# Side-chain replacements in a nanobody against a histidine kinase domain protein

The target is a signal transduction histidine kinase dimerisation/phosphoacceptor domain-containing protein from Verrucomicrobiota.

Target sequence: MVLPQQPVTLTPEQVAELNRKLSTMRHDINNYLSLMMAAVEMIRLRPEDAARRLATLADQPARISRAMAEFSAEFEKALGIQR

Starting nanobody, numbered sequentially along the chain: QVQLVESGGGLVQAGDSLRLSCAASGRTSTLKAVAWFRQAPGKEREFVAAISLSDGSTYYADSVRGRFTISKDNAKNTVNLRMNSLKSEDTAIYYCAAFLFFQSEGELLEEDVAYWGQGTQVTVSS

Modelled complex:
Amino acid sequence: MVLPQQPVTLTPEQVAELNRKLSTMRHDINNYLSLMMAAVEMIRLRPEDAARRLATLADQPARISRAMAEFSAEFEKALGIQR
Amino acid sequence: QVQLVESGGGLVQAGDSLRLSCAASGRTSTLKAVAWFRQAPGKEREFVAAISLSDGSTYYADSVRGRFTISKDNAKNTVNLRMNSLKSEDTAIYYCAAFLFFQSEGELLEEDVAYWGQGTQVTVSS
Repeated sequence: MVLPQQPVTLTPEQVAELNRKLSTMRHDINNYLSLMMAAVEMIRLRPEDAARRLATLADQPARISRAMAEFSAEFEKALGIQR
Repeated sequence: QVQLVESGGGLVQAGDSLRLSCAASGRTSTLKAVAWFRQAPGKEREFVAAISLSDGSTYYADSVRGRFTISKDNAKNTVNLRMNSLKSEDTAIYYCAAFLFFQSEGELLEEDVAYWGQGTQVTVSS
């Protein structure tokens, strides 16, 4: 990882766009976490459905990791950080 | 635990209106959506309408769009289904259903229902 050697200046428009992408990531991750919590509760209510609910639960970590990686790429692009 | 109690069913003529209510009690703060399903004699239970408890967005089966309206009353902790222009094919037992999660782009599937009401009969005579 190579960090910028000089100050980085962002326009107000660039800051707004980056903030929008951060908000989108936060919303998506909160949704995936809500799905996980609901899956746990549904298993408690109907244990016979556990296999399907566990599959839902298992799918969410990769979606969370992807959302974080996508924002990290946008952040690094906006700030000139090289990987 | 959550309990759901439907009311407002009955016998009406084709073209009439009815209003169904679903009263929720217990730990209702965990609920994310409330829906109506119906089951006609000899048929599988089908989705009718739903409302998101977080933002009030509404969703309708094509067969009822434009005739039925779902709404919530936060003061009474009820969800209502106003059914206008009723047809004989609307005859069914109507069930209130509550969900612990809701995604705006997702389907509201019967197997994802956490709590069911007992149902209320709606009969539409020609």

Every structure and binding outcome here is a computed prediction, not a measurement.

## Trial 1: Thr30 to Lys and Phe101 to Tyr

The variant assessed here carries Thr30 to Lys and Phe101 to Tyr, and its predicted binding is stronger than that of the starting design. In the binder's CDR1 loop, Thr30 makes no lasting contact, whereas the longer, positive Lys forms a salt bridge with target Glu41. In CDR3, Tyr101 keeps the Phe ring's contact with target Leu35 and adds packing and a hydrogen bond to target Asn31. Either gain could explain the result. The variant becomes the working design.

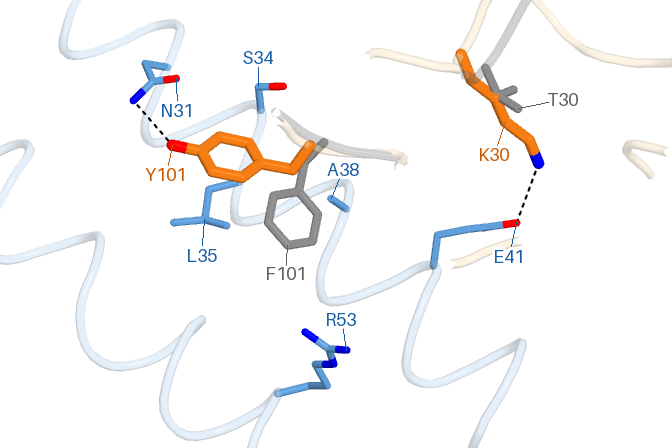
Thr30 to Lys and Phe101 to Tyr, with old side chains gray, new ones orange, and target residues, including Asn31, Leu35 and Glu41, blue. Each close-up shows one of several predicted models, with close polar atoms joined by dashes; the discussion ignores those that don't recur across predictions.

## Trial 2: Leu100 to Phe and Glu110 to Lys

The sequence containing Leu100 to Phe and Glu110 to Lys, both in CDR3, is predicted to bind far more tightly. Binder Leu100 lies against Ala38, Glu41 and Met42 on a target helix, and the larger Phe also reaches target Leu45. Position 110 has no stable contact before or after. Elsewhere, binder Lys30 now packs against target Glu41 and nears the like-charged Arg44, while binder Tyr101 trades target Asn31 for Ala38.

Covering more nonpolar surface is a plausible cause, although the charge reversal at 110 may contribute. Both replacements are carried forward.

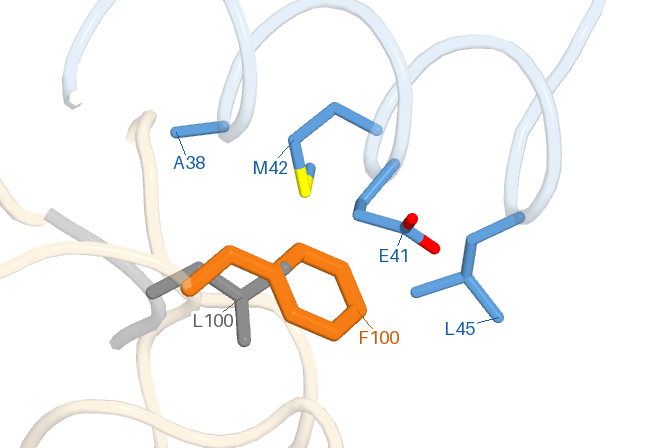
Leu100 to Phe, with target Ala38, Glu41, Met42 and Leu45.

## Trial 3: Phe100 to His and Tyr115 to Trp

Consider Phe100 to His with Tyr115 to Trp, which greatly worsens predicted binding. Both original CDR3 rings touch target Leu45. The variant cannot be placed reliably on the target, so its contacts are unknown. His is more polar than Phe and Trp is bulkier than Tyr, so either might fit this patch poorly despite being aromatic. The working design stands.

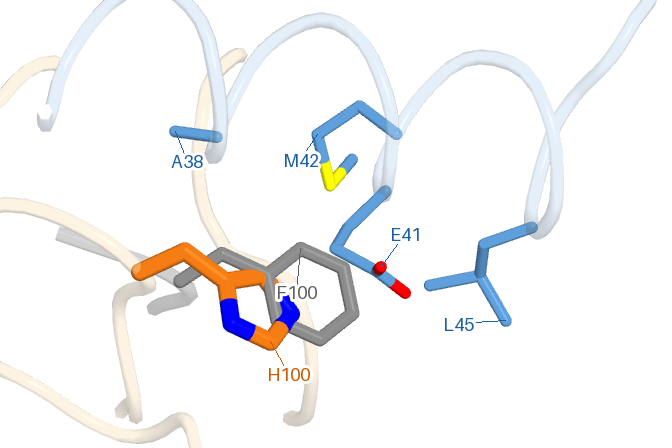
Phe100 to His, with target Ala38, Glu41, Met42 and Leu45.

## Trial 4: Tyr101 to Ile and Asp112 to Glu

Given Tyr101 to Ile and Asp112 to Glu, modelled binding drops sharply. Ile keeps the contacts with target Leu35 and Ala38 and adds Ser34. At CDR3 position 112, Glu forms salt bridges with target Arg52 and Arg53, just as Asp does. The contacts therefore do not explain the loss, and keeping the same partners is no guarantee of an equally good fit. Neither replacement is kept.

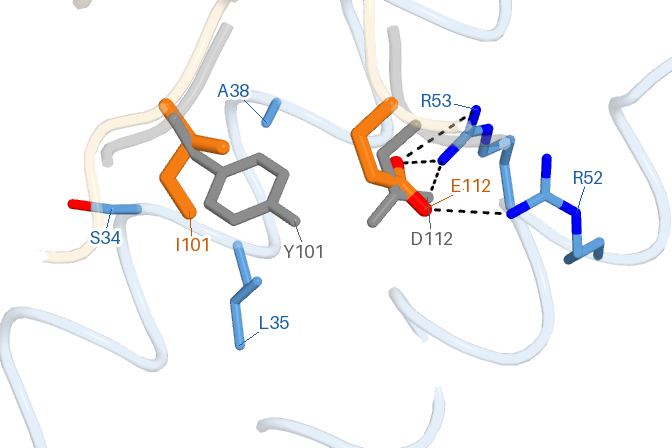
Tyr101 to Ile and Asp112 to Glu, with target Ser34, Leu35, Ala38, Arg52 and Arg53.

## Trial 5: Lys30 to Ser and Ala114 to Gln

Together, Lys30 to Ser and Ala114 to Gln push predicted binding steeply downward. In the working design, Lys30 pairs with target Glu41, and the backbone of CDR3 Ala114 hydrogen-bonds to target Arg46, a loop residue. No dependable arrangement emerges for the variant. Ser cannot supply a salt bridge, and Gln may crowd the backbone's approach. Both are set aside.

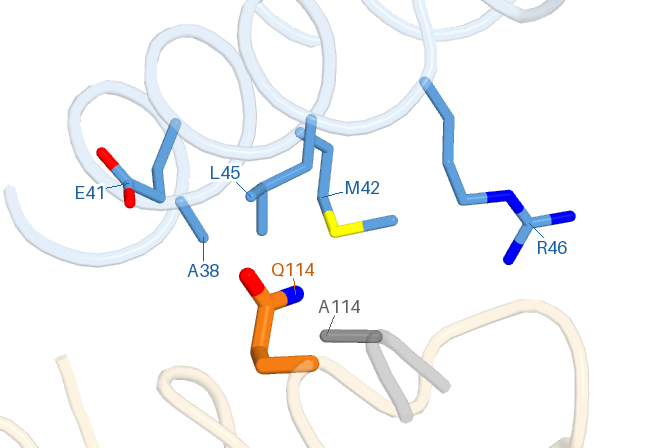
Ala114 to Gln, with target Met42, Leu45 and Arg46.

## Trial 6: Phe100 to Leu and Tyr115 to Ile

Here the variant has Phe100 to Leu and Tyr115 to Ile, and its computed binding is far weaker than the working design's. Two rings that meet target Leu45 give way to smaller aliphatic groups, and the binder's placement becomes uncertain. Leu100 does not reach that target residue in the earlier designs, so reduced coverage of the helix is a reasonable inference. The working design keeps both rings.

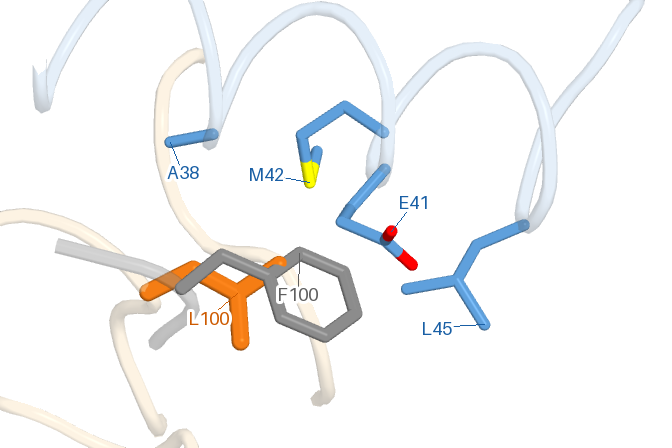
Phe100 to Leu, with target Ala38, Glu41, Met42 and Leu45.

## Trial 7: Val113 to Gln and Ala114 to Trp

The sequence containing Val113 to Gln and Ala114 to Trp is expected to bind much more loosely. Both original CDR3 residues hydrogen-bond to target Arg46 through their backbones, and the variant's contacts cannot be established. A backbone bond can still depend on the side chain, because a larger group may keep the main chain from approaching its partner. Neither replacement is adopted.

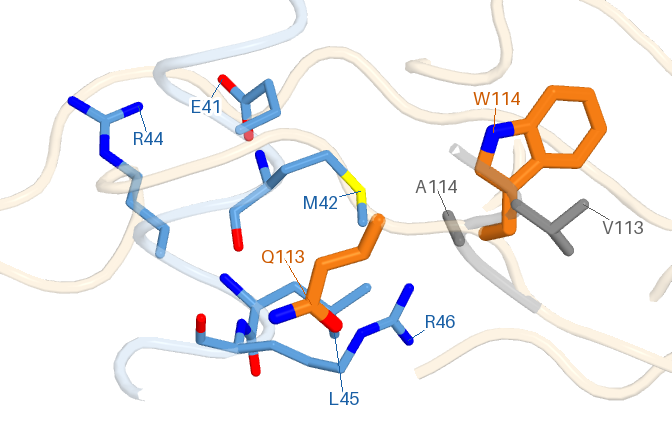
Val113 to Gln and Ala114 to Trp, overlaid on the earlier design's pose, with target Met42, Leu45 and Arg46.

## Trial 8: Tyr101 to Met and Glu111 to Gly

Take Tyr101 to Met with Glu111 to Gly, a pair that severely worsens modelled binding. Met still rests against target Leu35 and Ala38, and Gly retains the backbone hydrogen bond to target Arg53, so the contacts offer no explanation. Both new residues are more flexible than those they replace, which might make CDR3 costlier to hold in its bound shape. The working design is unchanged.

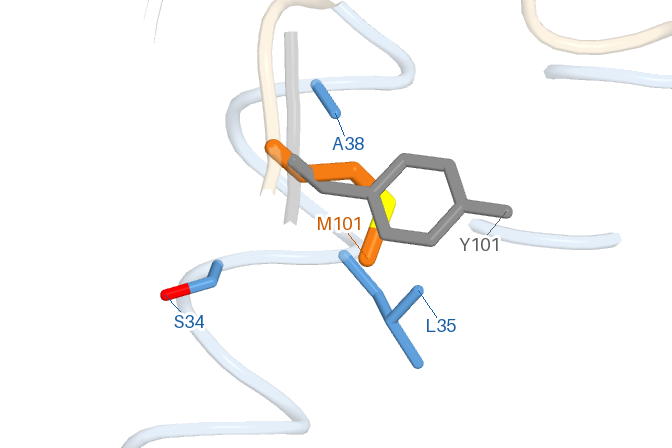
Tyr101 to Met, with target Ser34, Leu35 and Ala38.

## Trial 9: Asp112 to Leu and Ala114 to Val

With Asp112 to Leu and Ala114 to Val, predicted binding falls a long way. The modelled complex is too uncertain to show new contacts. Leu has no charge with which to replace Asp's salt bridges to target Arg52 and Arg53, and branched Val may disturb the backbone bond to target Arg46. Both replacements are discarded.

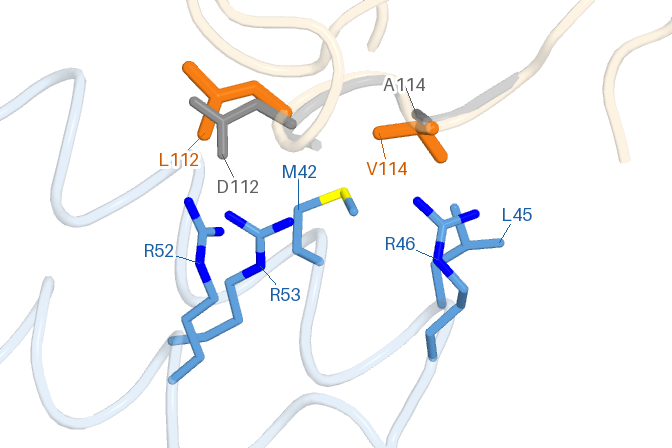
Asp112 to Leu and Ala114 to Val, overlaid on the earlier design's pose, with target Arg46, Arg52 and Arg53.

## Trial 10: Ala114 to Pro and Tyr115 to Phe

Ala114 to Pro and Tyr115 to Phe push computed binding far downward. The original residues meet target Arg46 and Leu45 respectively, while the variant has no trustworthy placement. Pro restricts the backbone and lacks an amide hydrogen, which could upset the geometry beside target Arg46. Phe removes only a hydroxyl, but this pairing cannot show whether that is harmless. Neither is carried forward.

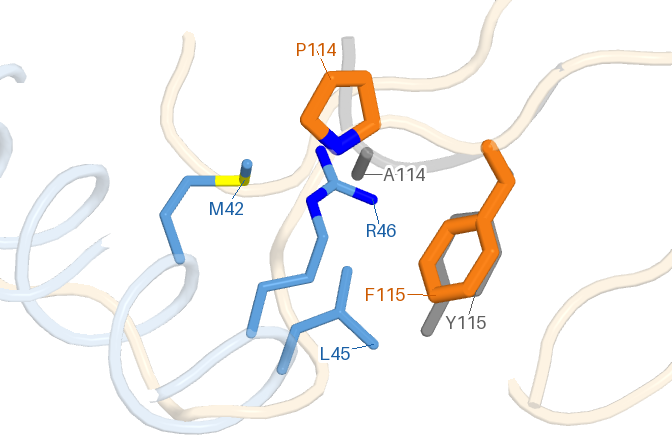
Ala114 to Pro and Tyr115 to Phe, overlaid on the earlier design's pose, with target Met42, Leu45 and Arg46.

## Trial 11: Ala114 to Glu and Tyr115 to Met

This variant combines Ala114 to Glu with Tyr115 to Met, and its predicted binding is much weaker than the working design's. An acid near target Arg46 looks attractive, but the existing bond uses the binder's backbone, and a new side chain need not point toward the arginine. Met also removes the ring beside target Leu45. Without a reliable bound structure these remain possibilities. The working design stands.

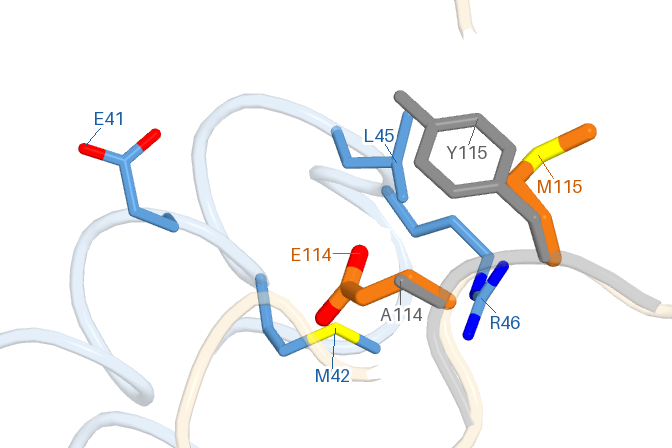
Ala114 to Glu and Tyr115 to Met, overlaid on the earlier design's pose, with target Glu41, Met42, Leu45 and Arg46.

## Trial 12: Gln103 to Leu and Gly106 to Ala

The sequence containing Gln103 to Leu and Gly106 to Ala, both in CDR3, is predicted to bind more tightly. Binder Gln103 touches target Asn31 in the starting design but has no lasting contact in the working design. Leu restores that packing. Position 106 has no stable target contact either way, though Ala may stiffen the loop.

The gain could come from either replacement, and it arises even though binder Glu105 now sits near the like-charged target Asp28. Both join the working design.

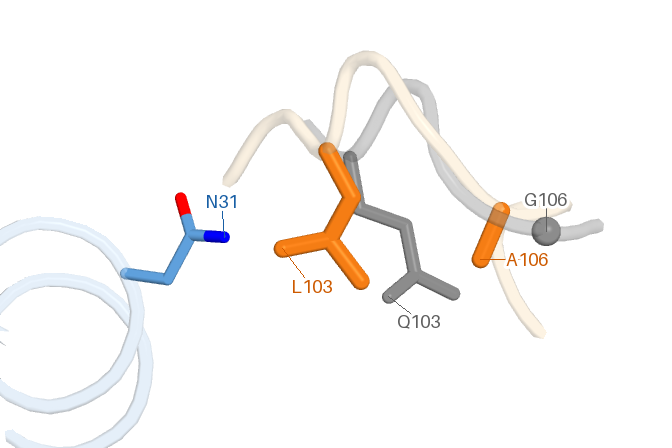
Gln103 to Leu and Gly106 to Ala, with target Asn31.

## Trial 13: Glu105 to Phe and Asp112 to Ser

Consider Glu105 to Phe with Asp112 to Ser, which greatly worsens expected binding. In CDR3, Glu105 hydrogen-bonds to target His27 and Asn31, and Asp112 pairs with target Arg52 and Arg53. The variant's position on the target is unresolved. Phe's side chain cannot make those hydrogen bonds and Ser cannot make salt bridges, losses that may outweigh any relief of repulsion from target Asp28. Both acids stay.

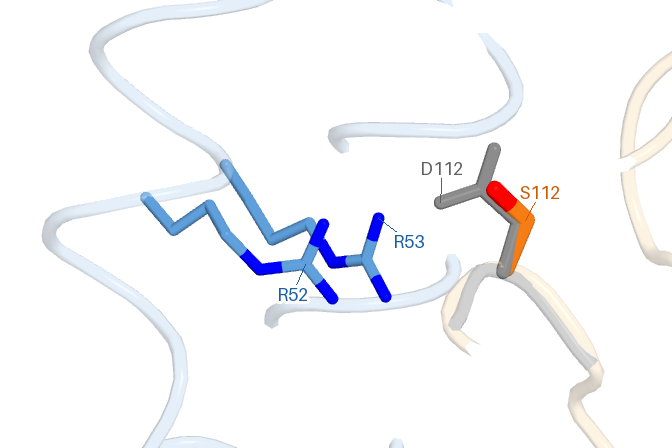
Asp112 to Ser, overlaid on the earlier design's pose, with target Arg52 and Arg53.

## Trial 14: Glu105 to Asp and Asp112 to Asn

Given Glu105 to Asp and Asp112 to Asn, predicted binding drops steeply. Binder Asp105 keeps the charge but is shorter, and the bonds to target His27 and Asn31 disappear. Binder Asn112 keeps the size but is neutral, and the salt bridges give way to a hydrogen bond with target Arg53. This suggests that reach matters at 105, charge at 112, or both. Neither replacement is kept.

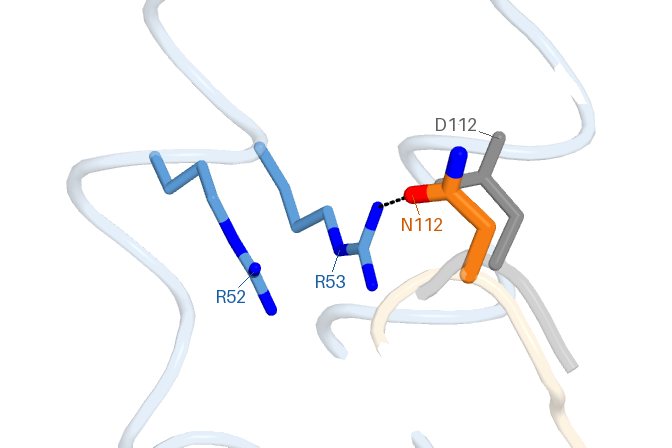
Asp112 to Asn, with target Arg52 and Arg53.

## Trial 15: Phe100 to Pro and Leu103 to Ala

Phe100 to Pro and Leu103 to Ala send modelled binding sharply downward. Both shrink side chains that rest on the target, one from Ala38 to Leu45 and the other at Asn31. No convincing complex results. Lost packing is a likely cause, and Pro may also distort CDR3. The working design is retained.

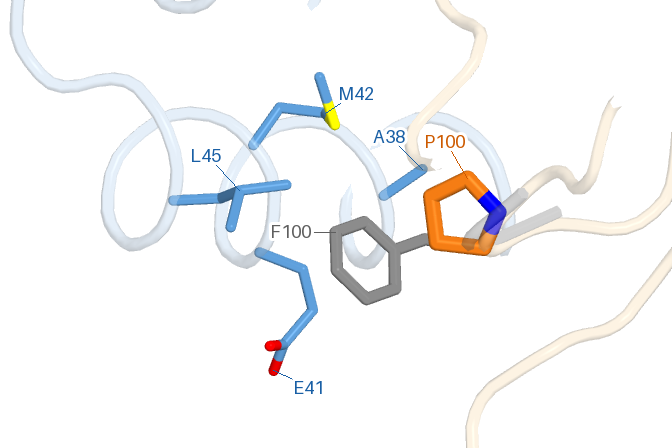
Phe100 to Pro, with target Ala38, Glu41, Met42 and Leu45.

## Trial 16: Tyr101 to Arg and Ser104 to Arg

The variant in question has Tyr101 to Arg and Ser104 to Arg, and its predicted binding is weaker than the working design's. Arg101 preserves packing against target Leu35 and Ala38 and adds a hydrogen bond to Asn31. Binder Ser104 only grazes target His27, and Arg there finds no stable partner.

Meanwhile, binder Leu103 loses target Asn31, and binder Glu105 loses its bond to target His27 along with its proximity to Asp28. Disturbing these neighbours may cost more than the new bond supplies. Both replacements are set aside.

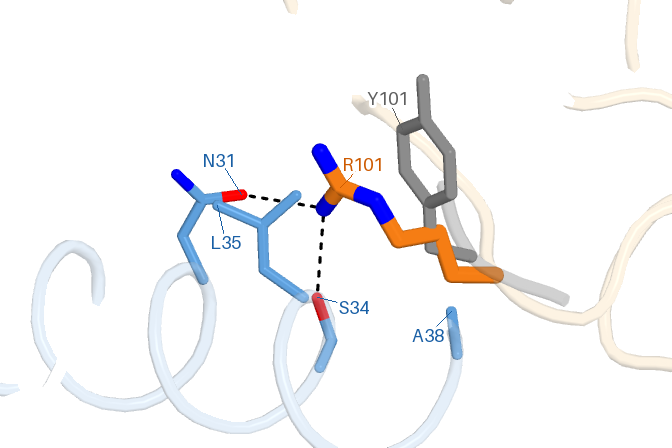
Tyr101 to Arg, with target Asn31, Ser34, Leu35 and Ala38.

## Trial 17: Glu105 to Leu and Tyr115 to Ile

The sequence containing Glu105 to Leu and Tyr115 to Ile is predicted to bind far more loosely. Its bound arrangement is uncertain. Leu lacks the polar group that engages target His27 and Asn31, and Ile may cover target Leu45 less well than Tyr. Ile115 also appears in trial 6, but neither trial isolates it. The working design is unchanged.

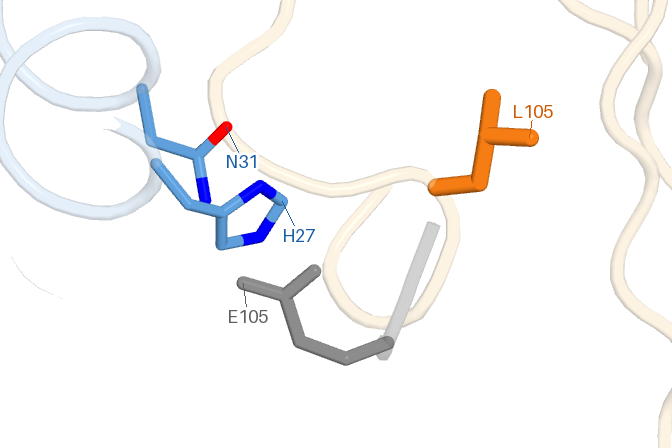
Glu105 to Leu, overlaid on the earlier design's pose, with target His27 and Asn31.

## Trial 18: Lys30 to Tyr and Asp112 to Ala

Take Lys30 to Tyr with Asp112 to Ala, which severely worsens computed binding. The pair removes the positive charge facing target Glu41 and the negative charge facing target Arg52 and Arg53. The variant cannot be positioned with confidence, consistent with these salt bridges helping to orient the binder. Neither replacement is adopted.

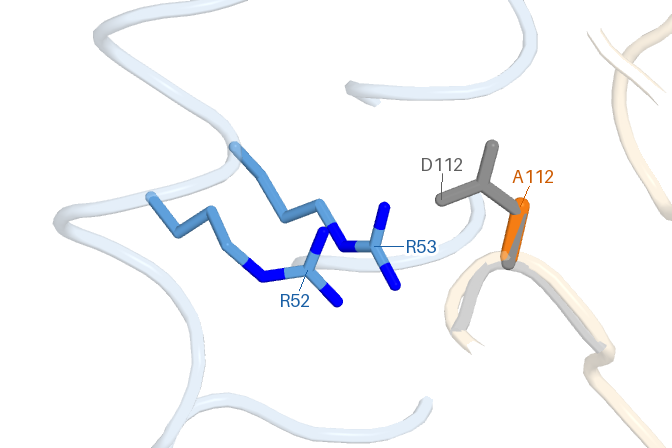
Asp112 to Ala, overlaid on the earlier design's pose, with target Arg52 and Arg53.

## The resulting design

The best design overall comes from trial 12 and carries Thr30 to Lys, Leu100 to Phe, Phe101 to Tyr, Gln103 to Leu, Gly106 to Ala and Glu110 to Lys. Its predicted binding is far stronger than the starting design's, and its interface is modelled with moderate confidence.

Final sequence: QVQLVESGGGLVQAGDSLRLSCAASGRTSKLKAVAWFRQAPGKEREFVAAISLSDGSTYYADSVRGRFTISKDNAKNTVNLRMNSLKSEDTAIYYCAAFFYFLSEAELLKEDVAYWGQGTQVTVSS

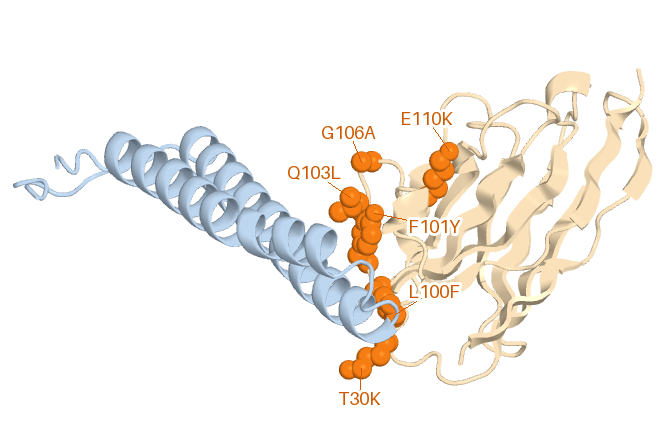
The whole final complex, with the target pale blue, the binder pale orange, and side chains that differ from the start as orange spheres.

## What this target wants from a binder

The predictions favor a CDR3 that covers the target's helical surface with large side chains. Binder Phe100 lies over target Ala38, Glu41, Met42 and Leu45, Tyr101 over target Leu35 and Ala38, Tyr115 against target Leu45, and Leu103 against target Asn31.

Around this packing they favor matched polar groups: a long, positive Lys30 for target Glu41, a short, acidic Asp112 for target Arg52 and Arg53, and Glu105 with the reach to hydrogen-bond to target His27 and Asn31. The binder's backbone also engages target Arg53 from Glu111 and target Arg46 from Val113 and the small Ala114.

The predictions disfavor variants that exchange the favored rings, alter Asp112 or Lys30, shorten Glu105 or make it nonpolar, or put a larger residue or Pro at 114. Because every trial changes two residues at once, these preferences are inferences from pairs of replacements.